User: A phenylalanine on a helix stands out at this site on the target, a bacterial response regulator receiver protein. How does the starting nanobody meet it?

Target: MKILIVEDDFASRKLMENLLKEFGDYDSVVDGEEALQAFRISLEDKTPYDLICLDIMLPKLDGQTVLREVRRIEEERGILGLDGAKVIMTTALGDAVNVMTAFRSQCEGYIQKPITKEKLVSMMLDLGLLAH

Starting binder: QVQLVESGGGLVQPGGSLRLSCAASGFISGIYFMGWYRQAPGKQRELVARFFDGGSTDYADSVKGRFTISGDNAKNTVYLQMNSLKPEDTAVYYCNAFVDTGGDYDTAVLYWGQGTQVTVSS

The predicted pose of the binder on its target:
């Protein structure tokens, strides 16, 4: 499994890296512009990400904007339906507005911080990224 | 894990009607929305209609005035009433649901059904 971690907070990013490293190779970036660049490179190199963990609140381009662009790029390249990267949106705030923002951005999952191994494993199982 | 089961598809003549239903089952704390997408052979999956918690709805322009989405929150079920059906409505219809899996805005997951065939032919 190939993973992109998009998180500007150093401690949160290191936590995500430590939680996810046992499930595959990962790249970590700190803003929305780097996320889109990494995503485009992965498609050009024919090594697409299986999972993107994307903070809603990011500098330069916010997480909602990043996800819309990811889906647009996938569509242009003929990546349709359930063949695209699975996107889990994360946020420090657990409220209706953040959940509504996540689904409007066409994500597959949403996690309120703190992120735990239990939340990630359960969600990756539900998304078909892990075998039962 | 949550499962979605669609039903109500079939063969119908142009101008006819069908009612699709989709029931979500499994461990569900709540549902933020349920919706219908469709995919014709060789085409992309496209939105048909969504039913949000709170009762608001969203429709594709191609189905406005002909299709009505409704929900039964007590049964975690959404319905799609399809009237004045046309051959271009022929597709596999997929249900989806964005489900609260953790409660209190902790986690949510988007699930898809396996689809039900709708065929409109003379």
């Amino acid at each position: 499994m190939k993973i992109l971690i998009v998180e500007d907070d150093f401690a949160s990013r290191k936590l995500m890296e430590n939680l996810l490293k046992e499930f595959g190779d990962y790249d970590s970036v700190v803003d929305g512009e780097e996320a889109l660049q990494a995503f485009r490179i992965s498609l050009e190199d024919k090594t697409p990400y299986d999972l993107i963990c994307l903070d809603i609140m990011l500098p330069k381009l916010d997480g909602q904007t990043v996800l819309r662009e990811v889906r647009r790029i996938e569509e242009e390249r003929g990546i349709l339906g359930l063949d695209g990267a699975k996107v889990i949106m994360t946020t420090a705030l657990g409220d209706a507005v953040n959940v509504m923002t996540a689904f409007r951005s066409q994500c597959e999952g949403y996690i309120q911080k703190p992120i735990t191994k239990e939340k990630l494993v359960s969600m990756m199982l539900d998304l078909g990224l892990l075998a039962h | 894990q949550v499962q979605l089961v669609e039903s109500g598809g079939g063969l119908v003549q142009p101008g006819g009607s069908l009612r699709l239903s989709c029931a979500a089952s499994g461990f569900i704390s709540g549902i933020y929305f349920m919706g219908w997408y469709r995919q014709a052979p060789g085409k992309q999956r496209e939105l048909v209609a969504r039913f949000f918690d709170g009762g608001s709805t969203d429709y594709a322009d191609s189905v406005k005035g002909r299709f009505t989405i409704s929900g039964d929150n007590a049964k975690n079920t959404v319905y799609l009433q399809m009237n004045s059906l046309k051959p271009e409505d022929t597709a596999v219809y997929y249900c989806n649901a964005f489900v609260d899996t953790g409660g209190d805005y902790d986690t949510a997951v988007l699930y898809w059904g396996q689809g039900t065939q709708v065929t409109v032919s003379s």

Reply: The structures and binding changes here are a computational model's predictions, not observations. Numbering runs sequentially along each chain, without an antibody scheme. Target Phe103 meets binder Phe33, Phe52 and Phe98, while the binder's CDR3 loop makes backbone hydrogen bonds with target Glu108, Tyr110 and Gln112. Each mutant is compared with the parent, the best design so far.

User: Binder Asp100 has no steady contact, and Thr107 touches target Ile111, Lys119 and Met123. Does D100N/T107Y weaken or strengthen binding?

Reply: It weakens predicted binding greatly. The new Tyr107 hydrogen-bonds to target Ser122 and the Met123 backbone but leaves Ile111. Either that shift or the lost negative charge could be responsible.

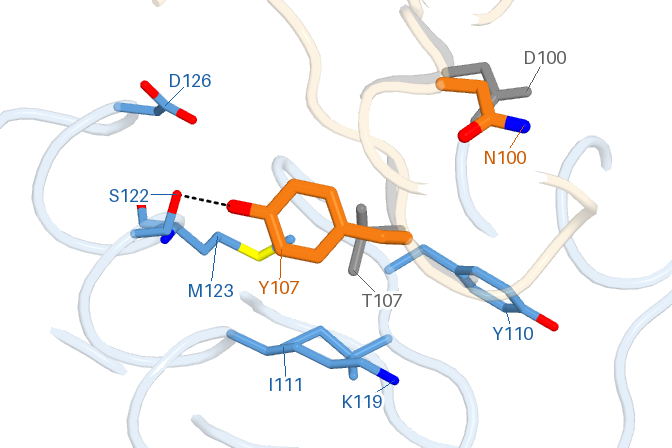
D100N/T107Y near target Ile111, Ser122 and Met123, with old side chains gray, new ones orange and target residues blue. The close-ups each come from a single predicted structure, whose polar contacts are dashed; the text counts only contacts that most of the models share.

User: Binder Asp58 has no steady partner, and Ala108 pairs with the backbone of target Tyr110. With the same Thr107 edit, would D58E/T107Y/A108G be worth keeping?

Reply: No, predicted binding declines. Binder Gly108 keeps the pairing, Glu58 stays unengaged, and Tyr107 retains threonine's neighbors while hydrogen-bonding to target Asp126. These contacts don't explain the decline.

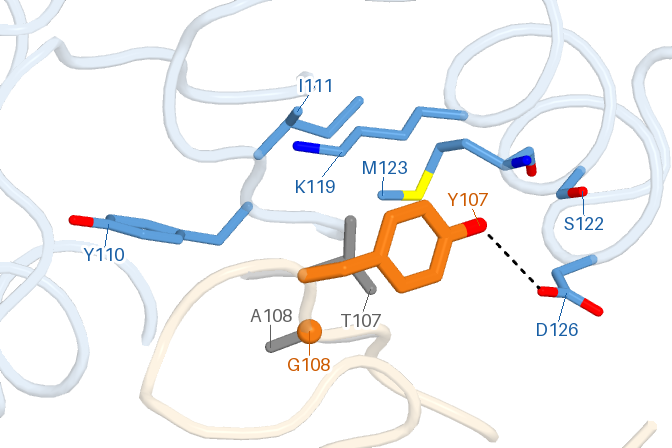
T107Y/A108G beside target Tyr110, Met123 and Asp126.

User: Binder Gly54 has no lasting contact, Asp104 grazes target Gln112, and Ala108 pairs as before. Does G54D/D104G/A108G weaken or strengthen the association?

Reply: It weakens it in the model. The pairing survives, and neither Asp54 nor Gly104 engages the target. Binder Phe52 leaves target Phe103, and binder Arg50 nears target Arg104, so lost packing and charge repulsion may contribute.

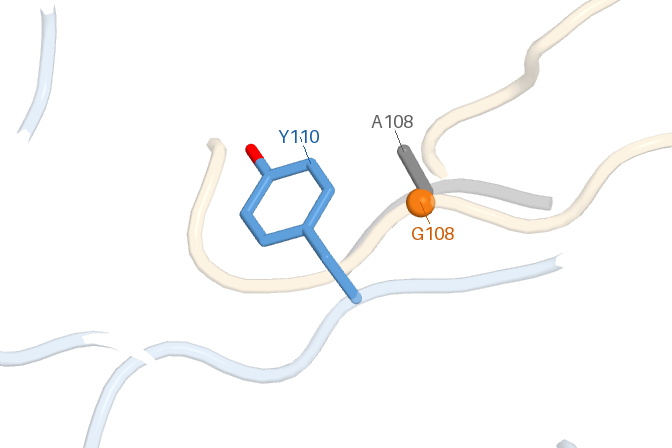
A108G beside target Tyr110.

User: Binder Asp106 pairs with target Gln112's backbone and forms a salt bridge with Lys119, while binder Ala108 pairs with target Tyr110. Judge D106G/A108D: does binding drop?

Reply: Yes, predicted binding drops steeply, and no reliable bound arrangement emerges. Removing a salt bridge while putting a charge into the paired stretch may unsettle CDR3.

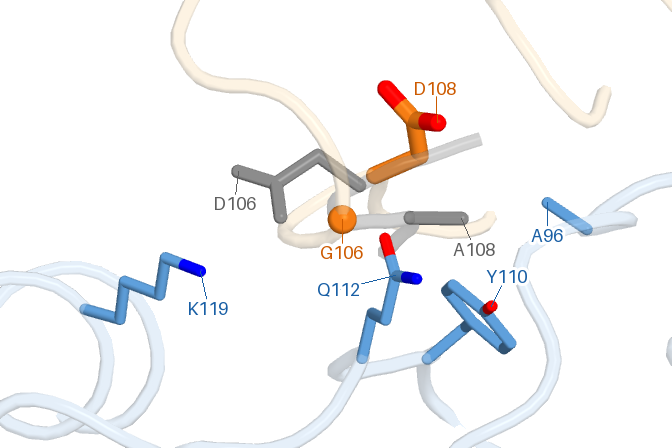
D106G/A108D with target Tyr110, Gln112 and Lys119.

User: Binder Phe33 touches target Phe103, Ala108 pairs with target Tyr110, and Tyr111 hydrogen-bonds to target Asp126. Is F33Y/A108P/Y111N a weaker or stronger partner?

Reply: Much weaker, the prediction suggests, and its placement is uncertain. Proline lacks a backbone amide hydrogen and suits strand pairing poorly, although the other edits may also matter.

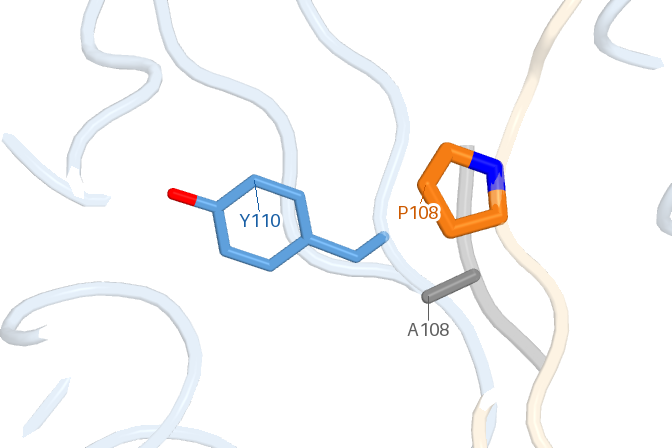
A108P beside target Tyr110.

User: Binder Tyr32 rests on target Val99, Leu110 pairs with target Glu108, and Tyr111 bonds to target Asp126. Does Y32F/L110V/Y111W weaken or strengthen binding?

Reply: It weakens computed binding. All three keep their neighbors, but Trp111 lacks the hydrogen bond to target Asp126, which suggests the tyrosine hydroxyl is useful. Binder Phe52 also slips off target Phe103.

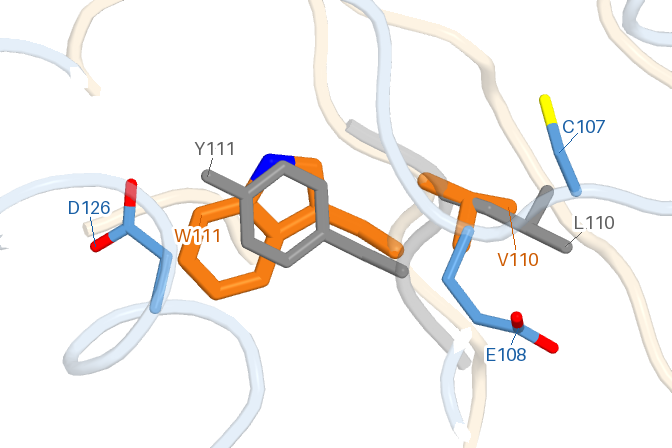
L110V/Y111W near target Cys107, Glu108 and Asp126.

User: Binder Phe33 lies against target Phe103, Asp58 is unengaged, and Thr107 touches target Ile111, Lys119 and Met123. Would F33V/D58E/T107Y be worth adopting?

Reply: Yes, predicted binding improves, and this becomes the parent. Val33 still touches target Phe103, Glu58 forms a salt bridge with target Arg104, and Tyr107 hydrogen-bonds to the backbones of target Lys119 and Met123. Binder Asp106 loses its salt bridge. D58E/T107Y loses when combined with A108G, so context matters: perhaps the smaller valine lets CDR2 settle against target Arg104, where binder Phe52 now rests.

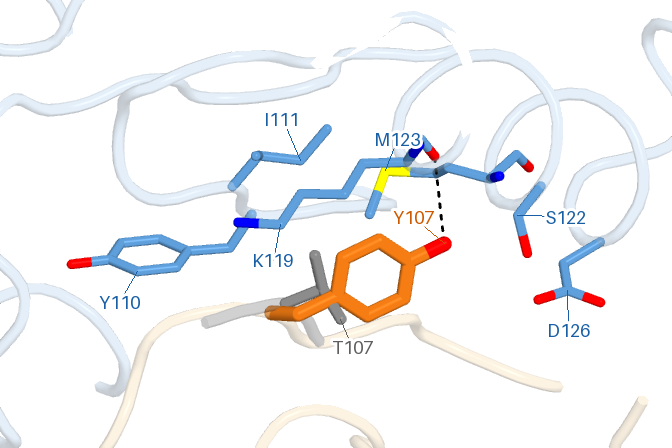
T107Y among target Ile111, Lys119 and Met123.

User: In CDR3, binder Val99 and Thr101 make no steady target contact. Does V99I/T101R weaken or strengthen the association?

Reply: It strengthens the modelled association, and both edits carry forward. Arg101 forms a salt bridge with target Asp126, and binder Asp106 regains its bridge to target Lys119. The long, positive arginine plausibly helps by reaching an acidic partner, though Ile99, still unengaged, could be shaping the loop.

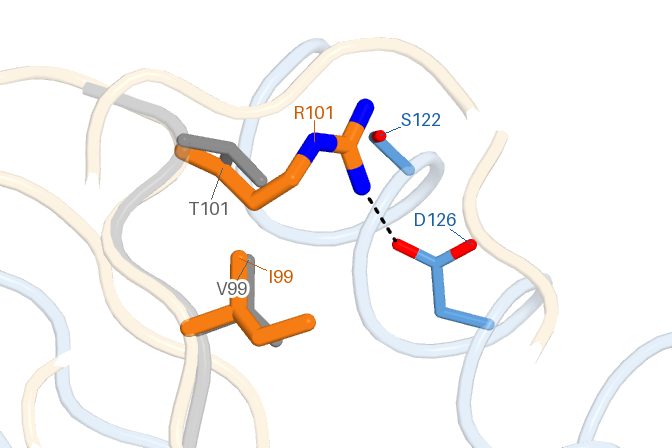
V99I/T101R with target Ser122 and Asp126.

User: Binder Ser29 has no stable partner, Tyr32 touches target Val99 and Met100, and Ala108 pairs with target Tyr110. Judge S29L/Y32L/A108G: does binding drop?

Reply: No, predicted binding climbs, making this the parent. Leu29 stays unengaged, Leu32 touches target Met100, and Gly108 keeps the pairing. Binder Phe98 and Asp100 now reach target Tyr110, and binder Val109 reaches target Leu127. Smaller side chains may allow closer seating, but A108G also appears in losing mutants, so it cannot be credited alone.

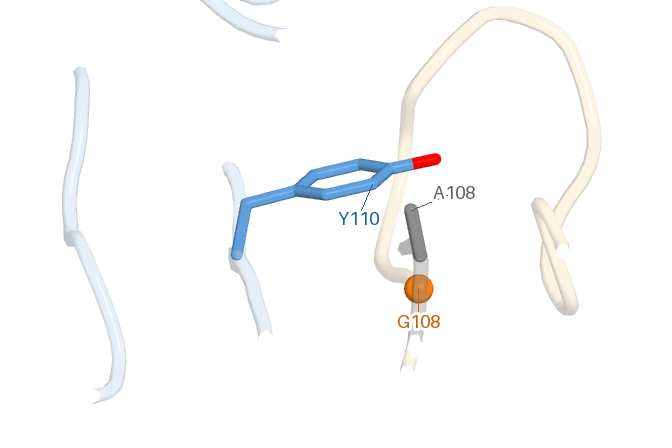
A108G next to target Tyr110.

User: Binder Glu58 and Asp106 form salt bridges with target Arg104 and Lys119, respectively. Is E58W/D106R a weaker or stronger partner?

Reply: Far weaker, by the prediction. Trp58 finds no steady contact, while Arg106 keeps the backbone pairing with target Gln112. Both salt bridges vanish, suggesting that these basic target residues prefer acidic partners.

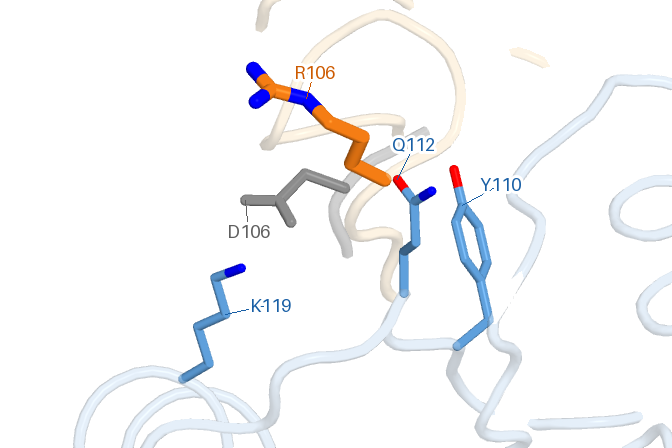
D106R near target Gln112 and Lys119.

User: Binder Asp100 hydrogen-bonds to target Tyr110, Tyr105 covers target Gly94, Asp95, Ala96 and Val99, and Tyr111 bonds to target Asp126. Does D100G/Y105K/Y111K weaken or strengthen binding?

Reply: It weakens predicted binding sharply. Gly100 only brushes target Tyr110, and Lys105 leaves its patch for a backbone hydrogen bond to that residue. Lys111 gains a salt bridge with target Asp126, apparently too little to offset the lost aromatic packing and hydrogen bonds.

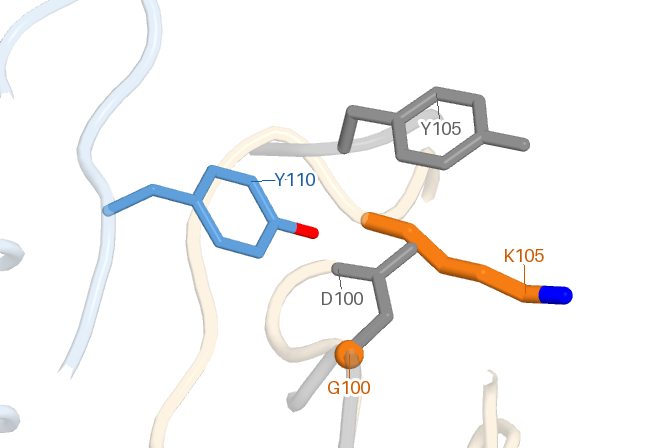
D100G/Y105K near target Tyr110, with the old binder laid onto the new pose.

User: Binder Tyr107 touches target Ile111, Lys119 and Met123, Leu110 touches target Phe103 and Glu108, and Tyr111 holds target Asp126. Would Y107W/L110Y/Y111H be worth keeping?

Reply: No, computed binding declines a great deal. Trp107 adds target Ser122, but binder Tyr110 trades target Phe103 for Met100 and Cys107, and His111 loses steady contact. Binder Val33 and Arg50 also leave target Phe103, so the larger rings may displace the binder.

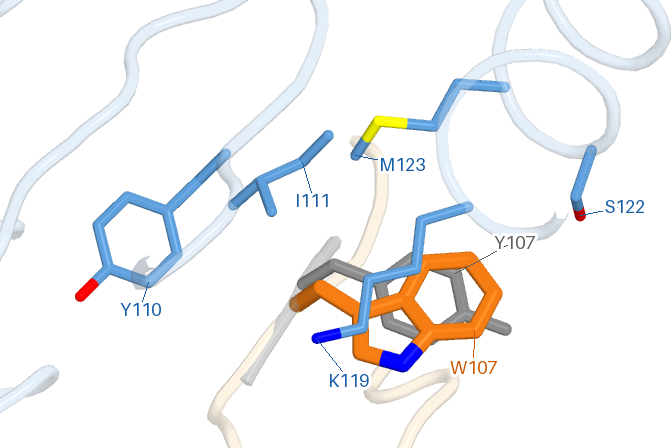
Y107W among target Ile111, Lys119, Ser122 and Met123.

User: Binder Val109 sits against target Met123 and Leu127, and Tyr111 against target Asp126. Does V109E/Y111K weaken or strengthen the association?

Reply: It weakens it severely in the model. Glu109 gives up the hydrophobic contacts and lies near target Asp126, where the negative charges probably repel. Lys111 bonds only to that aspartate's backbone.

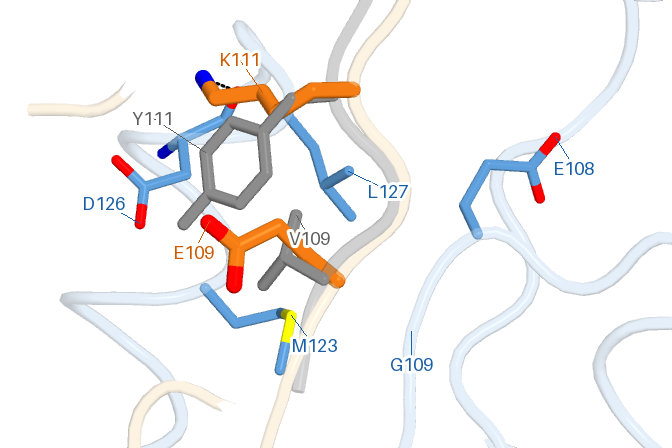
V109E/Y111K near target Met123, Asp126 and Leu127.

User: Binder Phe98 nestles among target Val99, Phe103, Cys107 and Tyr110, and binder Gly108 pairs with that tyrosine. Judge F98V/G108Y: does binding drop?

Reply: Yes, it is predicted to drop. Val98 reaches only target Phe103. Tyr108 keeps the pairing and covers target Val99, Phe103 and Tyr110, but binder Asp100 loses its hydrogen bond, and Val33 and Arg50 leave target Phe103. A ring supplied from this position seems an imperfect substitute.

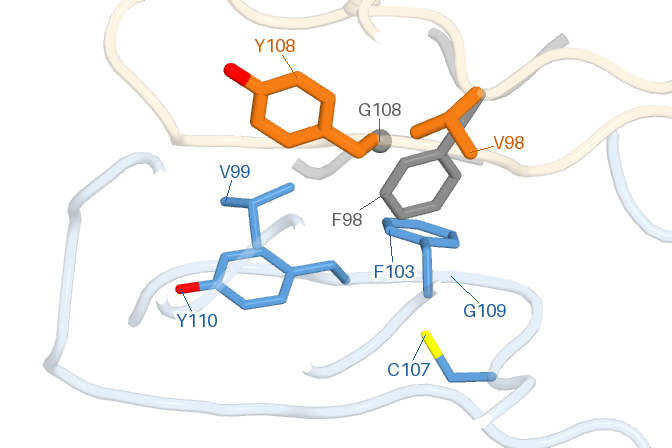
F98V/G108Y among target Val99, Phe103, Cys107 and Tyr110.

User: Binder Arg50 touches target Phe103 near the like-charged Arg104, Phe98 fills its hydrophobic patch, and Tyr105 covers target Gly94 to Ala96 and Val99. Is R50L/F98V/Y105W a weaker or stronger partner?

Reply: Much weaker, it appears from the model. Leu50 skims target Arg104, Val98 keeps only target Phe103, and Trp105 shifts from target Gly94 and Asp95 toward Met100 and Tyr110. Lost packing probably outweighs any relief from repulsion.

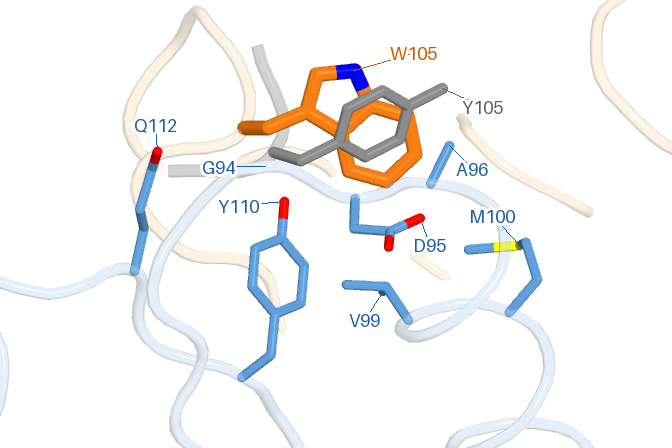
Y105W near target Gly94, Ala96, Val99 and Met100.

User: Binder Asp100 bonds to target Tyr110, Arg101 bridges to target Asp126, and Leu110 touches target Phe103 and Glu108. Does D100V/R101H/L110F weaken or strengthen binding?

Reply: It greatly weakens expected binding. Val100 loses the hydrogen bond and His101 the salt bridge. Phe110 keeps its backbone pairing but leaves target Phe103, as do binder Val33 and Arg50. Both the polar losses and the bulkier ring may contribute.

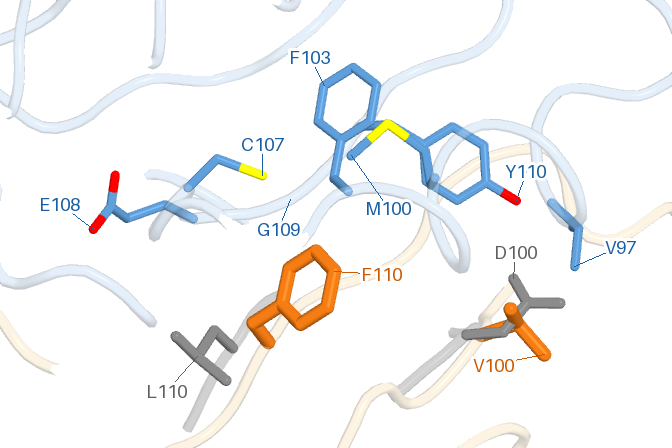
D100V/L110F near target Met100, Phe103, Glu108 and Tyr110.

User: Which design comes out best overall?

Reply: The one carrying S29L/Y32L/F33V/D58E/V99I/T101R/T107Y/A108G. It is predicted to bind far better than the start, with a confidently modelled interface.

Final binder: QVQLVESGGGLVQPGGSLRLSCAASGFILGILVMGWYRQAPGKQRELVARFFDGGSTEYADSVKGRFTISGDNAKNTVYLQMNSLKPEDTAVYYCNAFIDRGGDYDYGVLYWGQGTQVTVSS

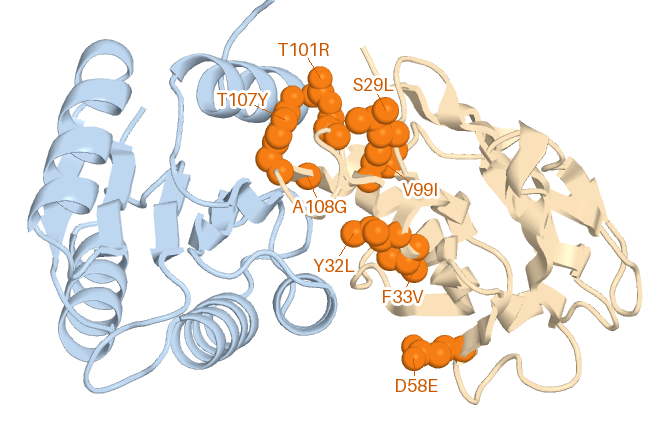
The whole final complex, with the target pale blue, the binder pale orange and side chains that differ from the start as orange spheres.

User: What does this target want from a binder?

Reply: The predictions favor a CDR3 whose positions 106, 108 and 110 pair with the backbones of target Gln112, Tyr110 and Glu108, with a small residue at binder position 108. Around target Phe103, they favor binder Phe98 with the aliphatic Val33 and Leu110. Binder Tyr105 covers the patch around target Ala96, while binder Tyr107 and Val109 cover target Met123.

They also favor matched polar partners: binder Glu58 and Asp106 for target Arg104 and Lys119, binder Asp100 for target Tyr110, and binder Arg101 and Tyr111 for target Asp126.

In the binder, they disfavor removing those partners, shrinking Phe98, placing proline or aspartate at 108, putting an acid at 109, or using an aromatic ring at 110. Because every mutant combines edits, each single-position preference remains an inference.